Side-chain changes in a nanobody against an Alcaligenaceae DUF1007 family protein

A loop phenylalanine, touched by both CDR2 and CDR3 of the starting nanobody, distinguished the site on this DUF1007 family protein from Alcaligenaceae. All the structures here, and every gain, loss or tie, were computed rather than measured.

Target sequence: MPTRFLAGRRRPSLAGLFGAACLCLALRPAPAQAHPHAWIDVRSTVVLSPGGAFTAIREQWLFDELYSAAVMDGMAGDSPSGKASAQDFAAMAIENLGPYDYFTKISAGGHAVRLGQATEFTGAMQGGKLLLSFTAPLAEPVDPAARPVSYAIYDPSYFIRMMHRPEQPPAIEGAAGRACRLRVVPPDPSPEDVARAYALDRGAQAEEDLGDLFAERVHIQCE

Starting nanobody: EVQLLESGGGLVQPGGSLRLSCAASGFTFGLYAMSWVRQAPGKGPEWVSGIYINGGSLYYADSVKGRFTISRDNSKNTLYLQMNSLRAEDTAVYYCAKSPFLMNPSDLKGYRGQGTLVTVSS

Modelled complex:
Amino acid sequence: MPTRFLAGRRRPSLAGLFGAACLCLALRPAPAQAHPHAWIDVRSTVVLSPGGAFTAIREQWLFDELYSAAVMDGMAGDSPSGKASAQDFAAMAIENLGPYDYFTKISAGGHAVRLGQATEFTGAMQGGKLLLSFTAPLAEPVDPAARPVSYAIYDPSYFIRMMHRPEQPPAIEGAAGRACRLRVVPPDPSPEDVARAYALDRGAQAEEDLGDLFAERVHIQCE
Amino acid sequence: EVQLLESGGGLVQPGGSLRLSCAASGFTFGLYAMSWVRQAPGKGPEWVSGIYINGGSLYYADSVKGRFTISRDNSKNTLYLQMNSLRAEDTAVYYCAKSPFLMNPSDLKGYRGQGTLVTVSS
């Protein structure tokens, strides 16, 4: 799991001889949680039409174990049977994420491109983690060869950190023979940006779209 | 339809205690972060406290930290606020608020109920 608060603290410490007293304090109520408070490993696939237009995005969201356990427990408690399935979670998630374009921000030529209703969604458990899979069509297809196209997948409120794993980079599907590639630009938040995220744990009101500051962006480059 | 019904407010002397409750319905309660927001007469809303979906992560405004305790019972679809060592400046209408799915419990833009009045006066 990625670090939720990037205090740069992994130095070996020579304070081991004095650590016994500090050990008792380590059992204290957890320190104030720093944002983000949950993690999603994202996998995304750009779906191109035969003519090379970007028409849909396929996404997989792998929720961290703690969030997954909390969700499944909460859903089971709300169910008349006392049971809940990962598919039940997927259906509920898709319904609720639609107004937010499934946290997927697409830009074409500097303009936002909206998403249509997600299709082909599924939910599963993968090693104690909820896996949400879905495909969302672009409201209007865009041609990456005609203008700059990019997207980012992130929680605008920065409660959840969402990132691709290095071993599962974004992929392209369709338009065989067309020279397209994906370039991932990692986030580069300033110390001031990090301080704003920390202030959320102290009750500060989030700016609109704080999550953009910590999001990676995928650029689609086609010849 | 989402419904949030706050209760437990009333008149209390400084230094006293109150326990607020919020009965929730119309959504899967355990999947949403919840918060308490208050609004004093003539002032804008102020976030007071928030709680994560599993009840493990608790958040407090500096003005109430150490005096207020947020909790939830997902089996009863109920959110609570235990308020101790109450002060005159705690006088406000207290609202239960539901965060949007997957979003920050400290967001003042969530759906909120009708509120319950807390008056702290000698």
């Amino acid at each position: 799991m990625p670090t939720r608060f990037l205090a740069g603290r992994r130095r070996p410490s020579l304070a081991g001889l004095f650590g016994a007293a500090c050990l008792c304090l380590a059992l204290r109520p957890a320190p104030a949680q720093a944002h983000p408070h949950a993690w999603i490993d994202v996998r995304s696939t750009v779906v191109l039409s035969p003519g090379g237009a970007f028409t849909a995005i396929r996404e997989q969201w792998l929720f961290d174990e703690l969030y997954s356990a909390a969700v499944m427990d909460g859903m089971a408690g709300d169910s008349p049977s006392g049971k809940a399935s990962a598919q039940d979670f997927a259906a509920m998630a898709i319904e609720n994420l639609g107004p937010y374009d499934y946290f997927t921000k697409i830009s074409a030529g500097g303009h936002a491109v909206r998403l249509g209703q997600a299709t082909e969604f599924t939910g599963a458990m993968q090693g104690g983690k909820l896996l949400l899979s879905f495909t969302a069509p672009l409201a209007e297809p865009v041609d990456p060869a005609a203008r700059p196209v990019s997207y980012a997948i992130y929680d605008p409120s920065y409660f959840i950190r969402m990132m691709h794993r290095p071993e599962q980079p974004p992929a392209i599907e369709g338009a065989a023979g067309r020279a397209c590639r994906l370039r991932v630009v990692p986030p580069d938040p300033s110390p001031e940006d990090v301080a704003r995220a920390y202030a959320l744990d102290r009750g500060a009101q989030a700016e609109e779209d704080l999550g953009d500051l910590f999001a990676e962006r995928v650029h689609i480059q086609c010849e | 339809e989402v419904q949030l019904l706050e209760s437990g407010g009333g008149l209390v002397q400084p230094g006293g205690s109150l326990r607020l409750s919020c009965a929730a319905s119309g959504f899967t309660f355990g999947l949403y972060a919840m918060s308490w927001v208050r609004q004093a007469p003539g002032k804008g809303p102020e976030w007071v406290s928030g709680i994560y979906i599993n009840g493990g992560s608790l958040y407090y405004a500096d003005s109430v930290k150490g005096r207020f305790t947020i909790s939830r019972d997902n089996s009863k679809n109920t959110l609570y606020l235990q308020m101790n060592s109450l002060r005159a400046e705690d006088t406000a209408v207290y609202y239960c608020a539901k965060s949007p799915f997957l979003m920050n419990p400290s967001d003042l833009k969530g759906y909120r109920g009708q509120g319950t009045l807390v008056t702290v006066s000698s």

Numbering is sequential along each chain and follows no antibody scheme. The loop residue was target Phe159, which met binder Tyr52, Asn104 and Pro105. Nearby, binder Phe101 and Leu102 lay against largely hydrophobic side chains, while CDR1 rested on a helical surface. This design was the first baseline, and each variant was built on the baseline of the moment and compared with it.

1. Leu31Ile in CDR1 increased predicted affinity and was carried forward. Leucine had touched target Val71, Met75 and Met92; isoleucine touched Val71, Gly74 and Met92. Branching closer to the backbone may have suited the shallow surface at the glycine. Elsewhere, binder Asp62 gained a contact with target Arg202.

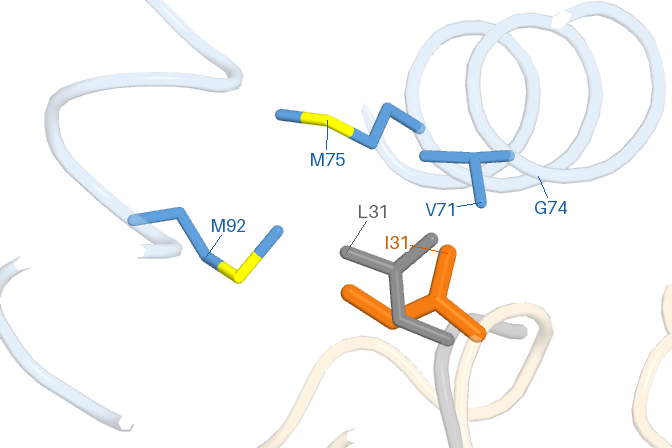
Leu31Ile, with the old side chain gray, the new one orange, and target Val71, Gly74, Met75 and Met92 blue. Throughout, dashed lines are the polar contacts of just the one model drawn; the text goes by what most predictions agree on, which may be fewer bonds.

2. Tyr32Thr in CDR1 with Pro105Ile in CDR3 scored far below the baseline. The tyrosine had hydrogen-bonded to target Asn96, and the proline had rested on target Phe159. The variant could not be placed reliably, so its contacts were unknown and neither mutation could be singled out.

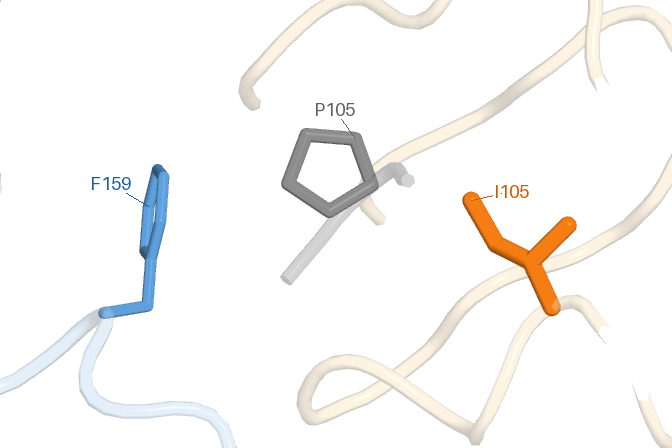
Pro105Ile beside target Phe159, with the variant laid onto the earlier pose.

3. With Pro105Val alone, computed binding went down sharply. No dependable binding mode emerged. Valine is hydrophobic and close to proline in size, which suggests that the ring's fit against target Phe159, or its restraint of the CDR3 backbone, was what mattered.

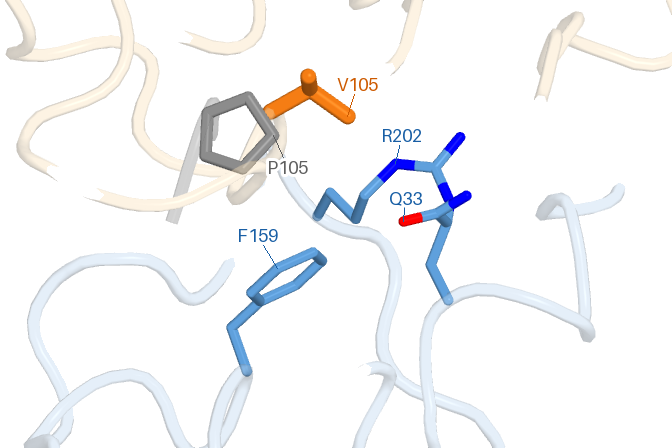
Pro105Val with target Gln33, Phe159 and Arg202.

4. Ile53Phe in CDR2 and Ser106Arg in CDR3 were together predicted to diminish binding greatly. Isoleucine had lain against target Tyr67 and Ala70, while serine had grazed target Ala204 and Gln205. Either larger side chain might have crowded the interface, but the modelled complex was too uncertain to tell.

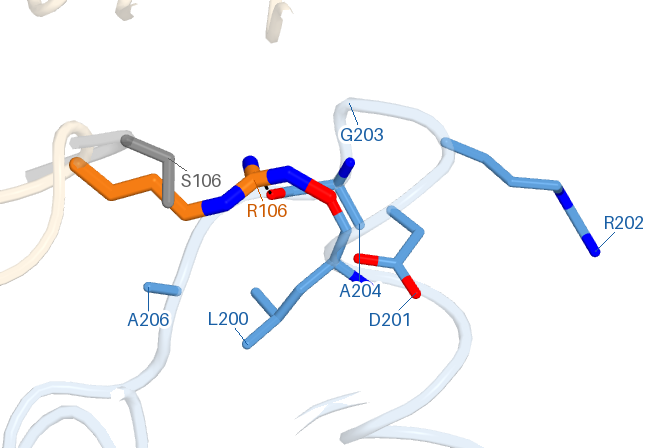
Ser106Arg with target Leu200, Arg202, Ala204 and Ala206.

5. Tyr52Thr in CDR2 caused a large decrease in predicted affinity. The tyrosine had packed against target Phe159, and the variant had no trustworthy placement. A short threonine probably could not replace the broad contact that two aromatic rings can make.

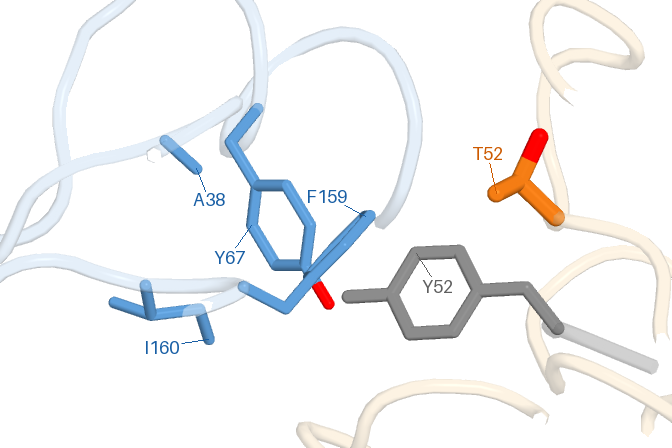
Tyr52Thr with target Ala38, Tyr67, Phe159 and Ile160.

6. Tyr52Met combined with Pro105Tyr scored far below the baseline. Both original residues had touched target Phe159, and the new arrangement was unresolved. The result fitted variants 3 and 5: this patch seemed to need particular shapes as well as hydrophobic surface.

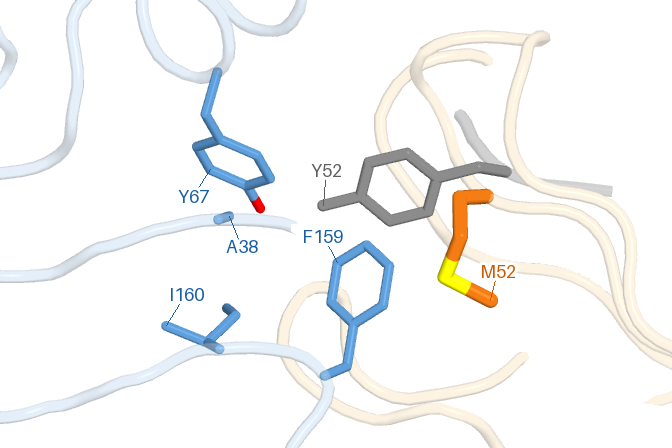
Tyr52Met with target Ala38, Tyr67, Phe159 and Ile160.

7. Tyr32Phe with Asp107Ser raised computed binding, and both entered the baseline. Without its hydroxyl, the CDR1 ring packed against target Asn96 instead of hydrogen-bonding to it. In CDR3, serine brushed target Ala206, whereas aspartate had lacked a steady partner. Binder Met103 also gained target Pro156, while binder Asp62 lost target Arg202. Ring packing or removal of a charge could have supplied the benefit.

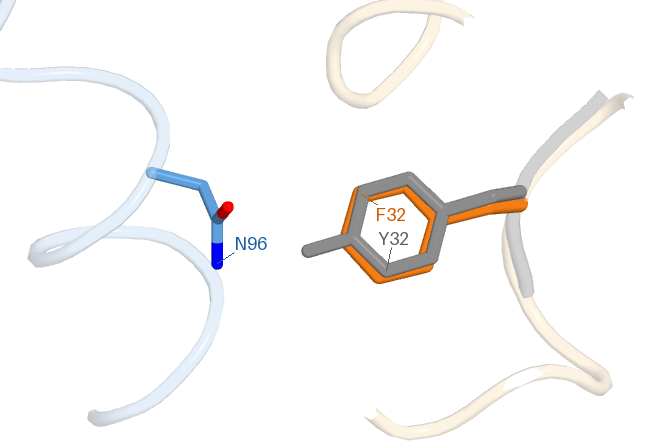
Tyr32Phe beside target Asn96.

8. Tyr59Phe in CDR2 and Ser99Val in CDR3 were predicted to boost binding, and both were kept. The ring gave up its hydrogen bond to target His37, stayed packed against that residue and also reached target Phe159. Position 99 had no steady target contact before or after, so any contribution from valine was presumably indirect. Neither mutation was tested alone.

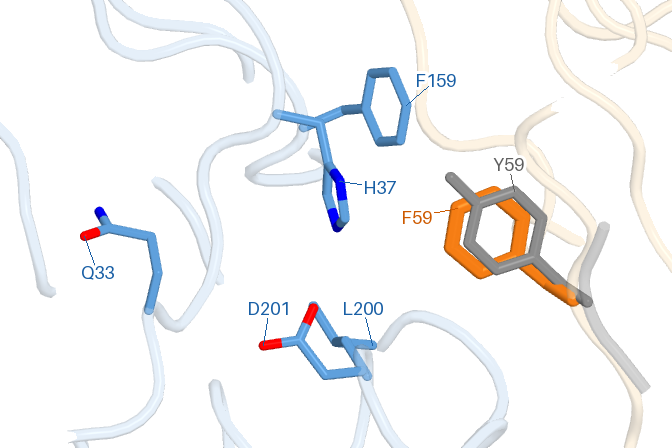
Tyr59Phe with target Gln33, His37, Phe159 and Leu200.

9. Thr28Lys in CDR1 with Leu102Phe in CDR3 sent computed binding far down. Lysine kept the contact with target Asp78 and added Met92. Phenylalanine retained leucine's pocket of target Phe63, Tyr67, Phe103 and Ile160 and added Trp61, Phe89 and Leu97, while binder Tyr52 gained target Tyr67. These extra contacts did not explain the loss, though they may have reflected an overfilled pocket.

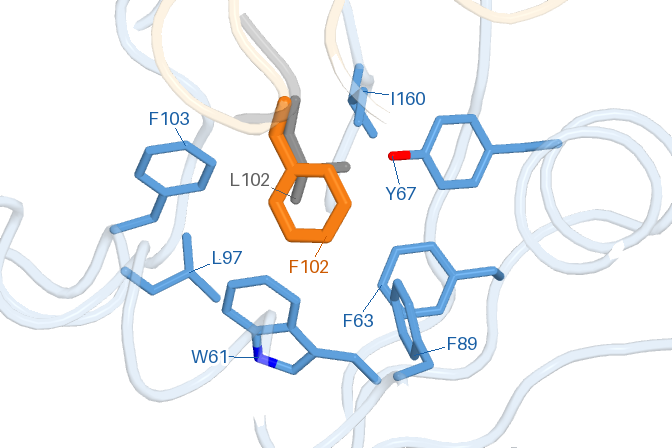
Leu102Phe among target Trp61, Phe63, Tyr67, Phe89, Leu97, Phe103 and Ile160.

10. Ile31Leu left predicted affinity essentially unchanged, and isoleucine stayed. By now isoleucine touched target Val71, Gly74, Met75 and Met92, and leucine kept all but Gly74. The preference seen in variant 1 therefore seemed to depend on the rest of the binder.

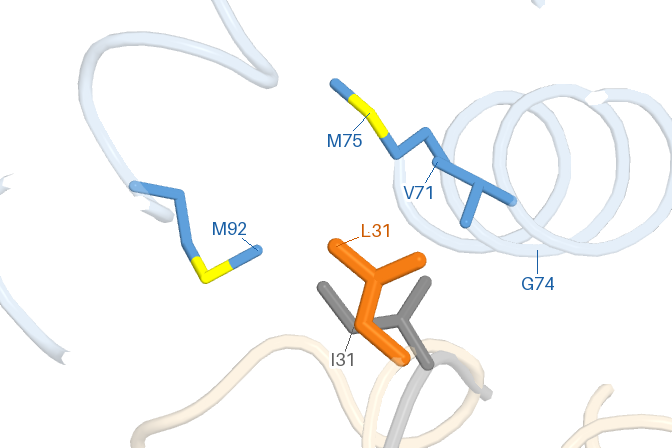
Ile31Leu with target Val71, Gly74, Met75 and Met92.

11. Ser106Pro and Leu108Pro, both in CDR3, scored below the baseline. In that baseline, serine hydrogen-bonded to the backbone of target Ala204 and Ala206, and leucine leaned on target Gln205. The prolines only skimmed this loop. Binder Phe59 also lost target Phe159, and binder Asn104 lost target Ala206. Proline has neither a hydroxyl nor a backbone NH, which plausibly accounted for the missing bonds.

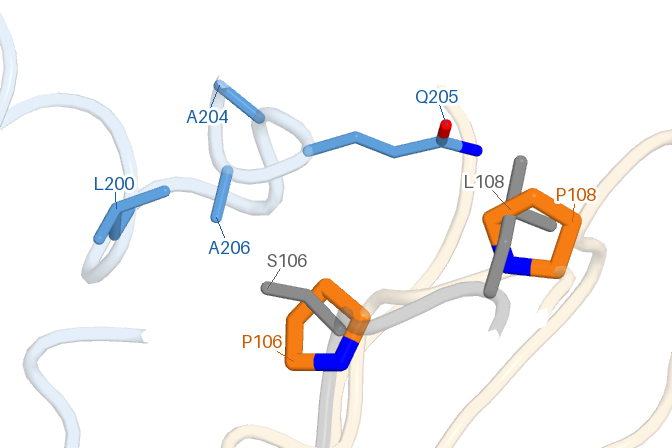
Ser106Pro and Leu108Pro with target Leu200, Ala204, Gln205 and Ala206.

12. With Leu102Tyr and Ser106Thr, predicted affinity decreased steeply. Tyrosine kept the pocket contacts and added a hydrogen bond to target Tyr67; threonine held target Ala206 but lost the bond to Ala204. Binder Met103 came away from target Phe103, Pro156 and Ser157, suggesting that added bulk disturbed CDR3, although either mutation could have been responsible.

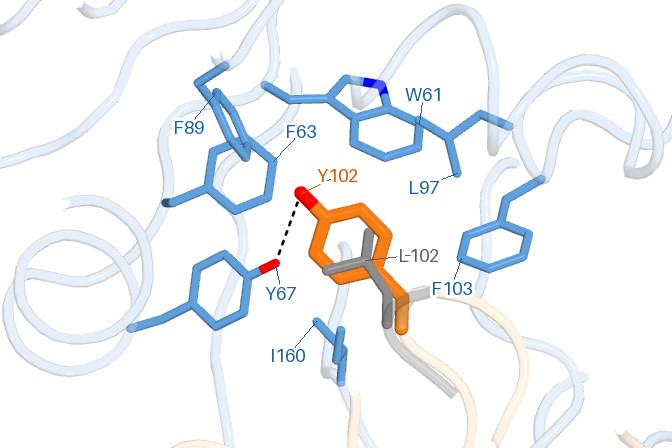
Leu102Tyr among target Phe63, Tyr67, Phe103 and Ile160.

13. Phe32Pro with Leu102Phe scored far below the baseline. No credible complex was obtained. Proline removed the ring that had met target Asn96 and may have bent CDR1, while phenylalanine again enlarged the residue facing the pocket. Their effects could not be separated.

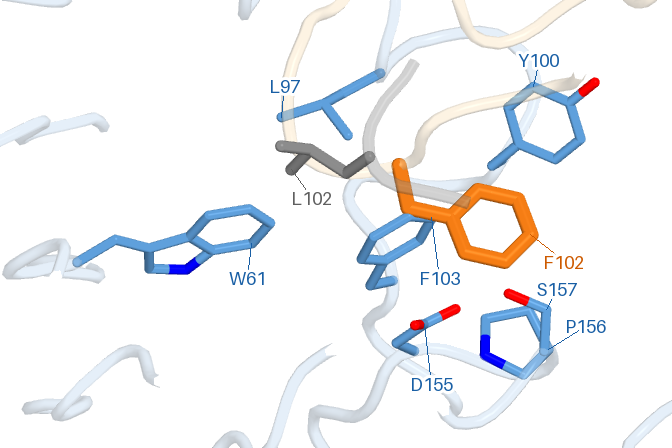
Leu102Phe laid onto the earlier pose, near target Trp61, Leu97, Tyr100 and Phe103.

14. Met103Ser and Ser106Gln in CDR3 held computed binding about level and were not adopted. Methionine had covered target Tyr100, Phe103, Pro156 and Ser157, whereas serine only grazed Ser157 and Phe159. Glutamine still bonded to target Ala204 and Ala206 and added hydrogen bonds to His35 and the Leu200 backbone. Binder Ile31 lost target Met75, and binder Pro100 lost target Tyr100. New polar bonds may have offset the lost packing.

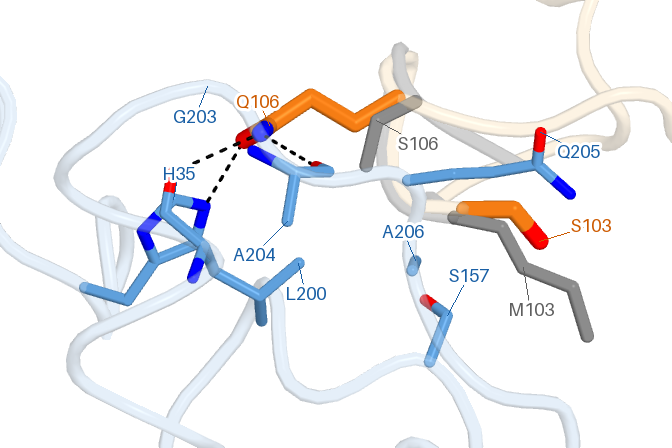
Ser106Gln and Met103Ser with target His35, Ser157, Leu200, Ala204 and Ala206.

15. Tyr52Thr with Phe101Leu was predicted to diminish binding severely. The CDR3 phenylalanine had spanned target Phe89, Met92, Ala93, Asn96 and Leu97, and the variant's placement was uncertain. Because Tyr52Thr alone had already produced a large loss, this result said little about leucine at 101.

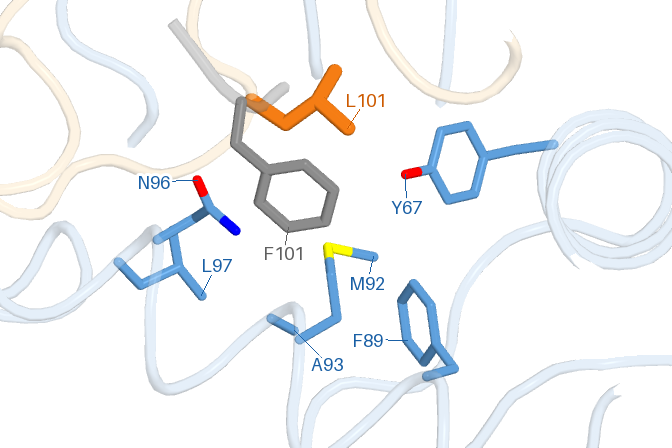
Phe101Leu laid onto the earlier pose, near target Phe89, Met92, Ala93, Asn96 and Leu97.

16. Phe29Ser in CDR1 greatly decreased predicted affinity. Phenylalanine had only brushed target Asp78, and serine made similarly faint contact with target Met92. Farther away, binder Phe59 lost target Phe159, and binder Asn104 lost a hydrogen bond to the backbone of target Ser157. A phenylalanine here commonly anchors CDR1 in the antibody core, so the loss may have come from weakened internal support.

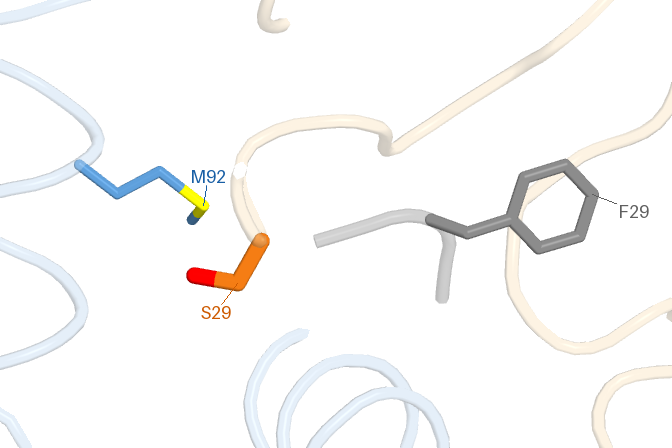
Phe29Ser near target Met92, with the old binder laid onto the new pose.

17. With Gly30Asp in CDR1 and Leu102Val, computed binding went far down. Glycine had lightly touched target Gly74, and the new contacts could not be assigned with confidence. Aspartate may have brought charge and bulk to a tight spot, or valine may have underfilled the pocket.

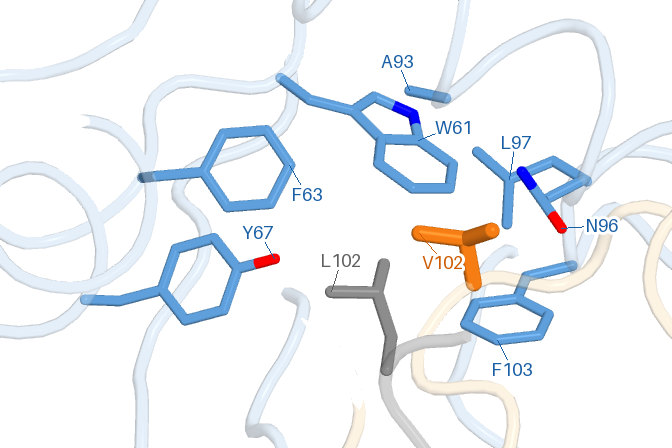
Leu102Val laid onto the earlier pose, near target Trp61, Phe63, Tyr67 and Phe103.

The best design was variant 8, carrying Leu31Ile, Tyr32Phe, Tyr59Phe, Ser99Val and Asp107Ser. It scored far above the start, and its interface was predicted with confidence.

Final nanobody: EVQLLESGGGLVQPGGSLRLSCAASGFTFGIFAMSWVRQAPGKGPEWVSGIYINGGSLFYADSVKGRFTISRDNSKNTLYLQMNSLRAEDTAVYYCAKVPFLMNPSSLKGYRGQGTLVTVSS

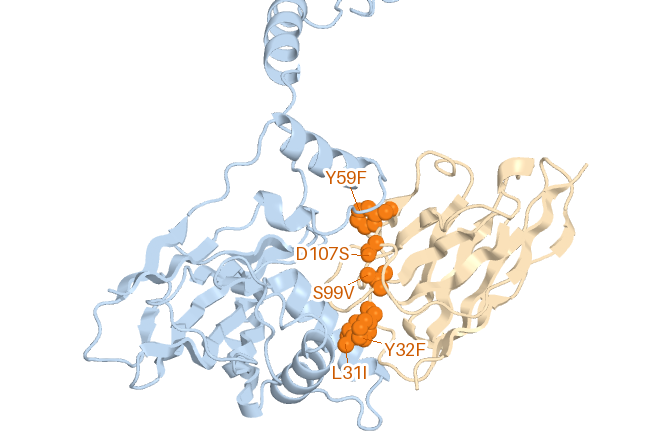
The final complex, with the target pale blue, the binder pale orange and side chains that differ from the start as orange spheres.

For this target, the predictions favored a closely fitted hydrophobic centre: binder Tyr52 and Pro105 against target Phe159, binder Phe101 across the helical surface, and binder Leu102 in the aromatic pocket. Single mutations supported Tyr52, Pro105 and the probably structural Phe29. The case for Leu102 came from paired mutations, and that for Phe101 from its contacts.

Around that centre, they favored a branched aliphatic side chain at binder position 31 and phenylalanines at 32 and 59, accompanied by Val99 and Ser107. Binder Asn104 and Ser106 supplied hydrogen bonds to the target's loops, and glutamine at 106 was tolerated alongside serine at 103. The predictions argued against shrinking binder residues 29 or 52, replacing Pro105 and, less conclusively, resizing Leu102 or putting proline at 32, 106 or 108.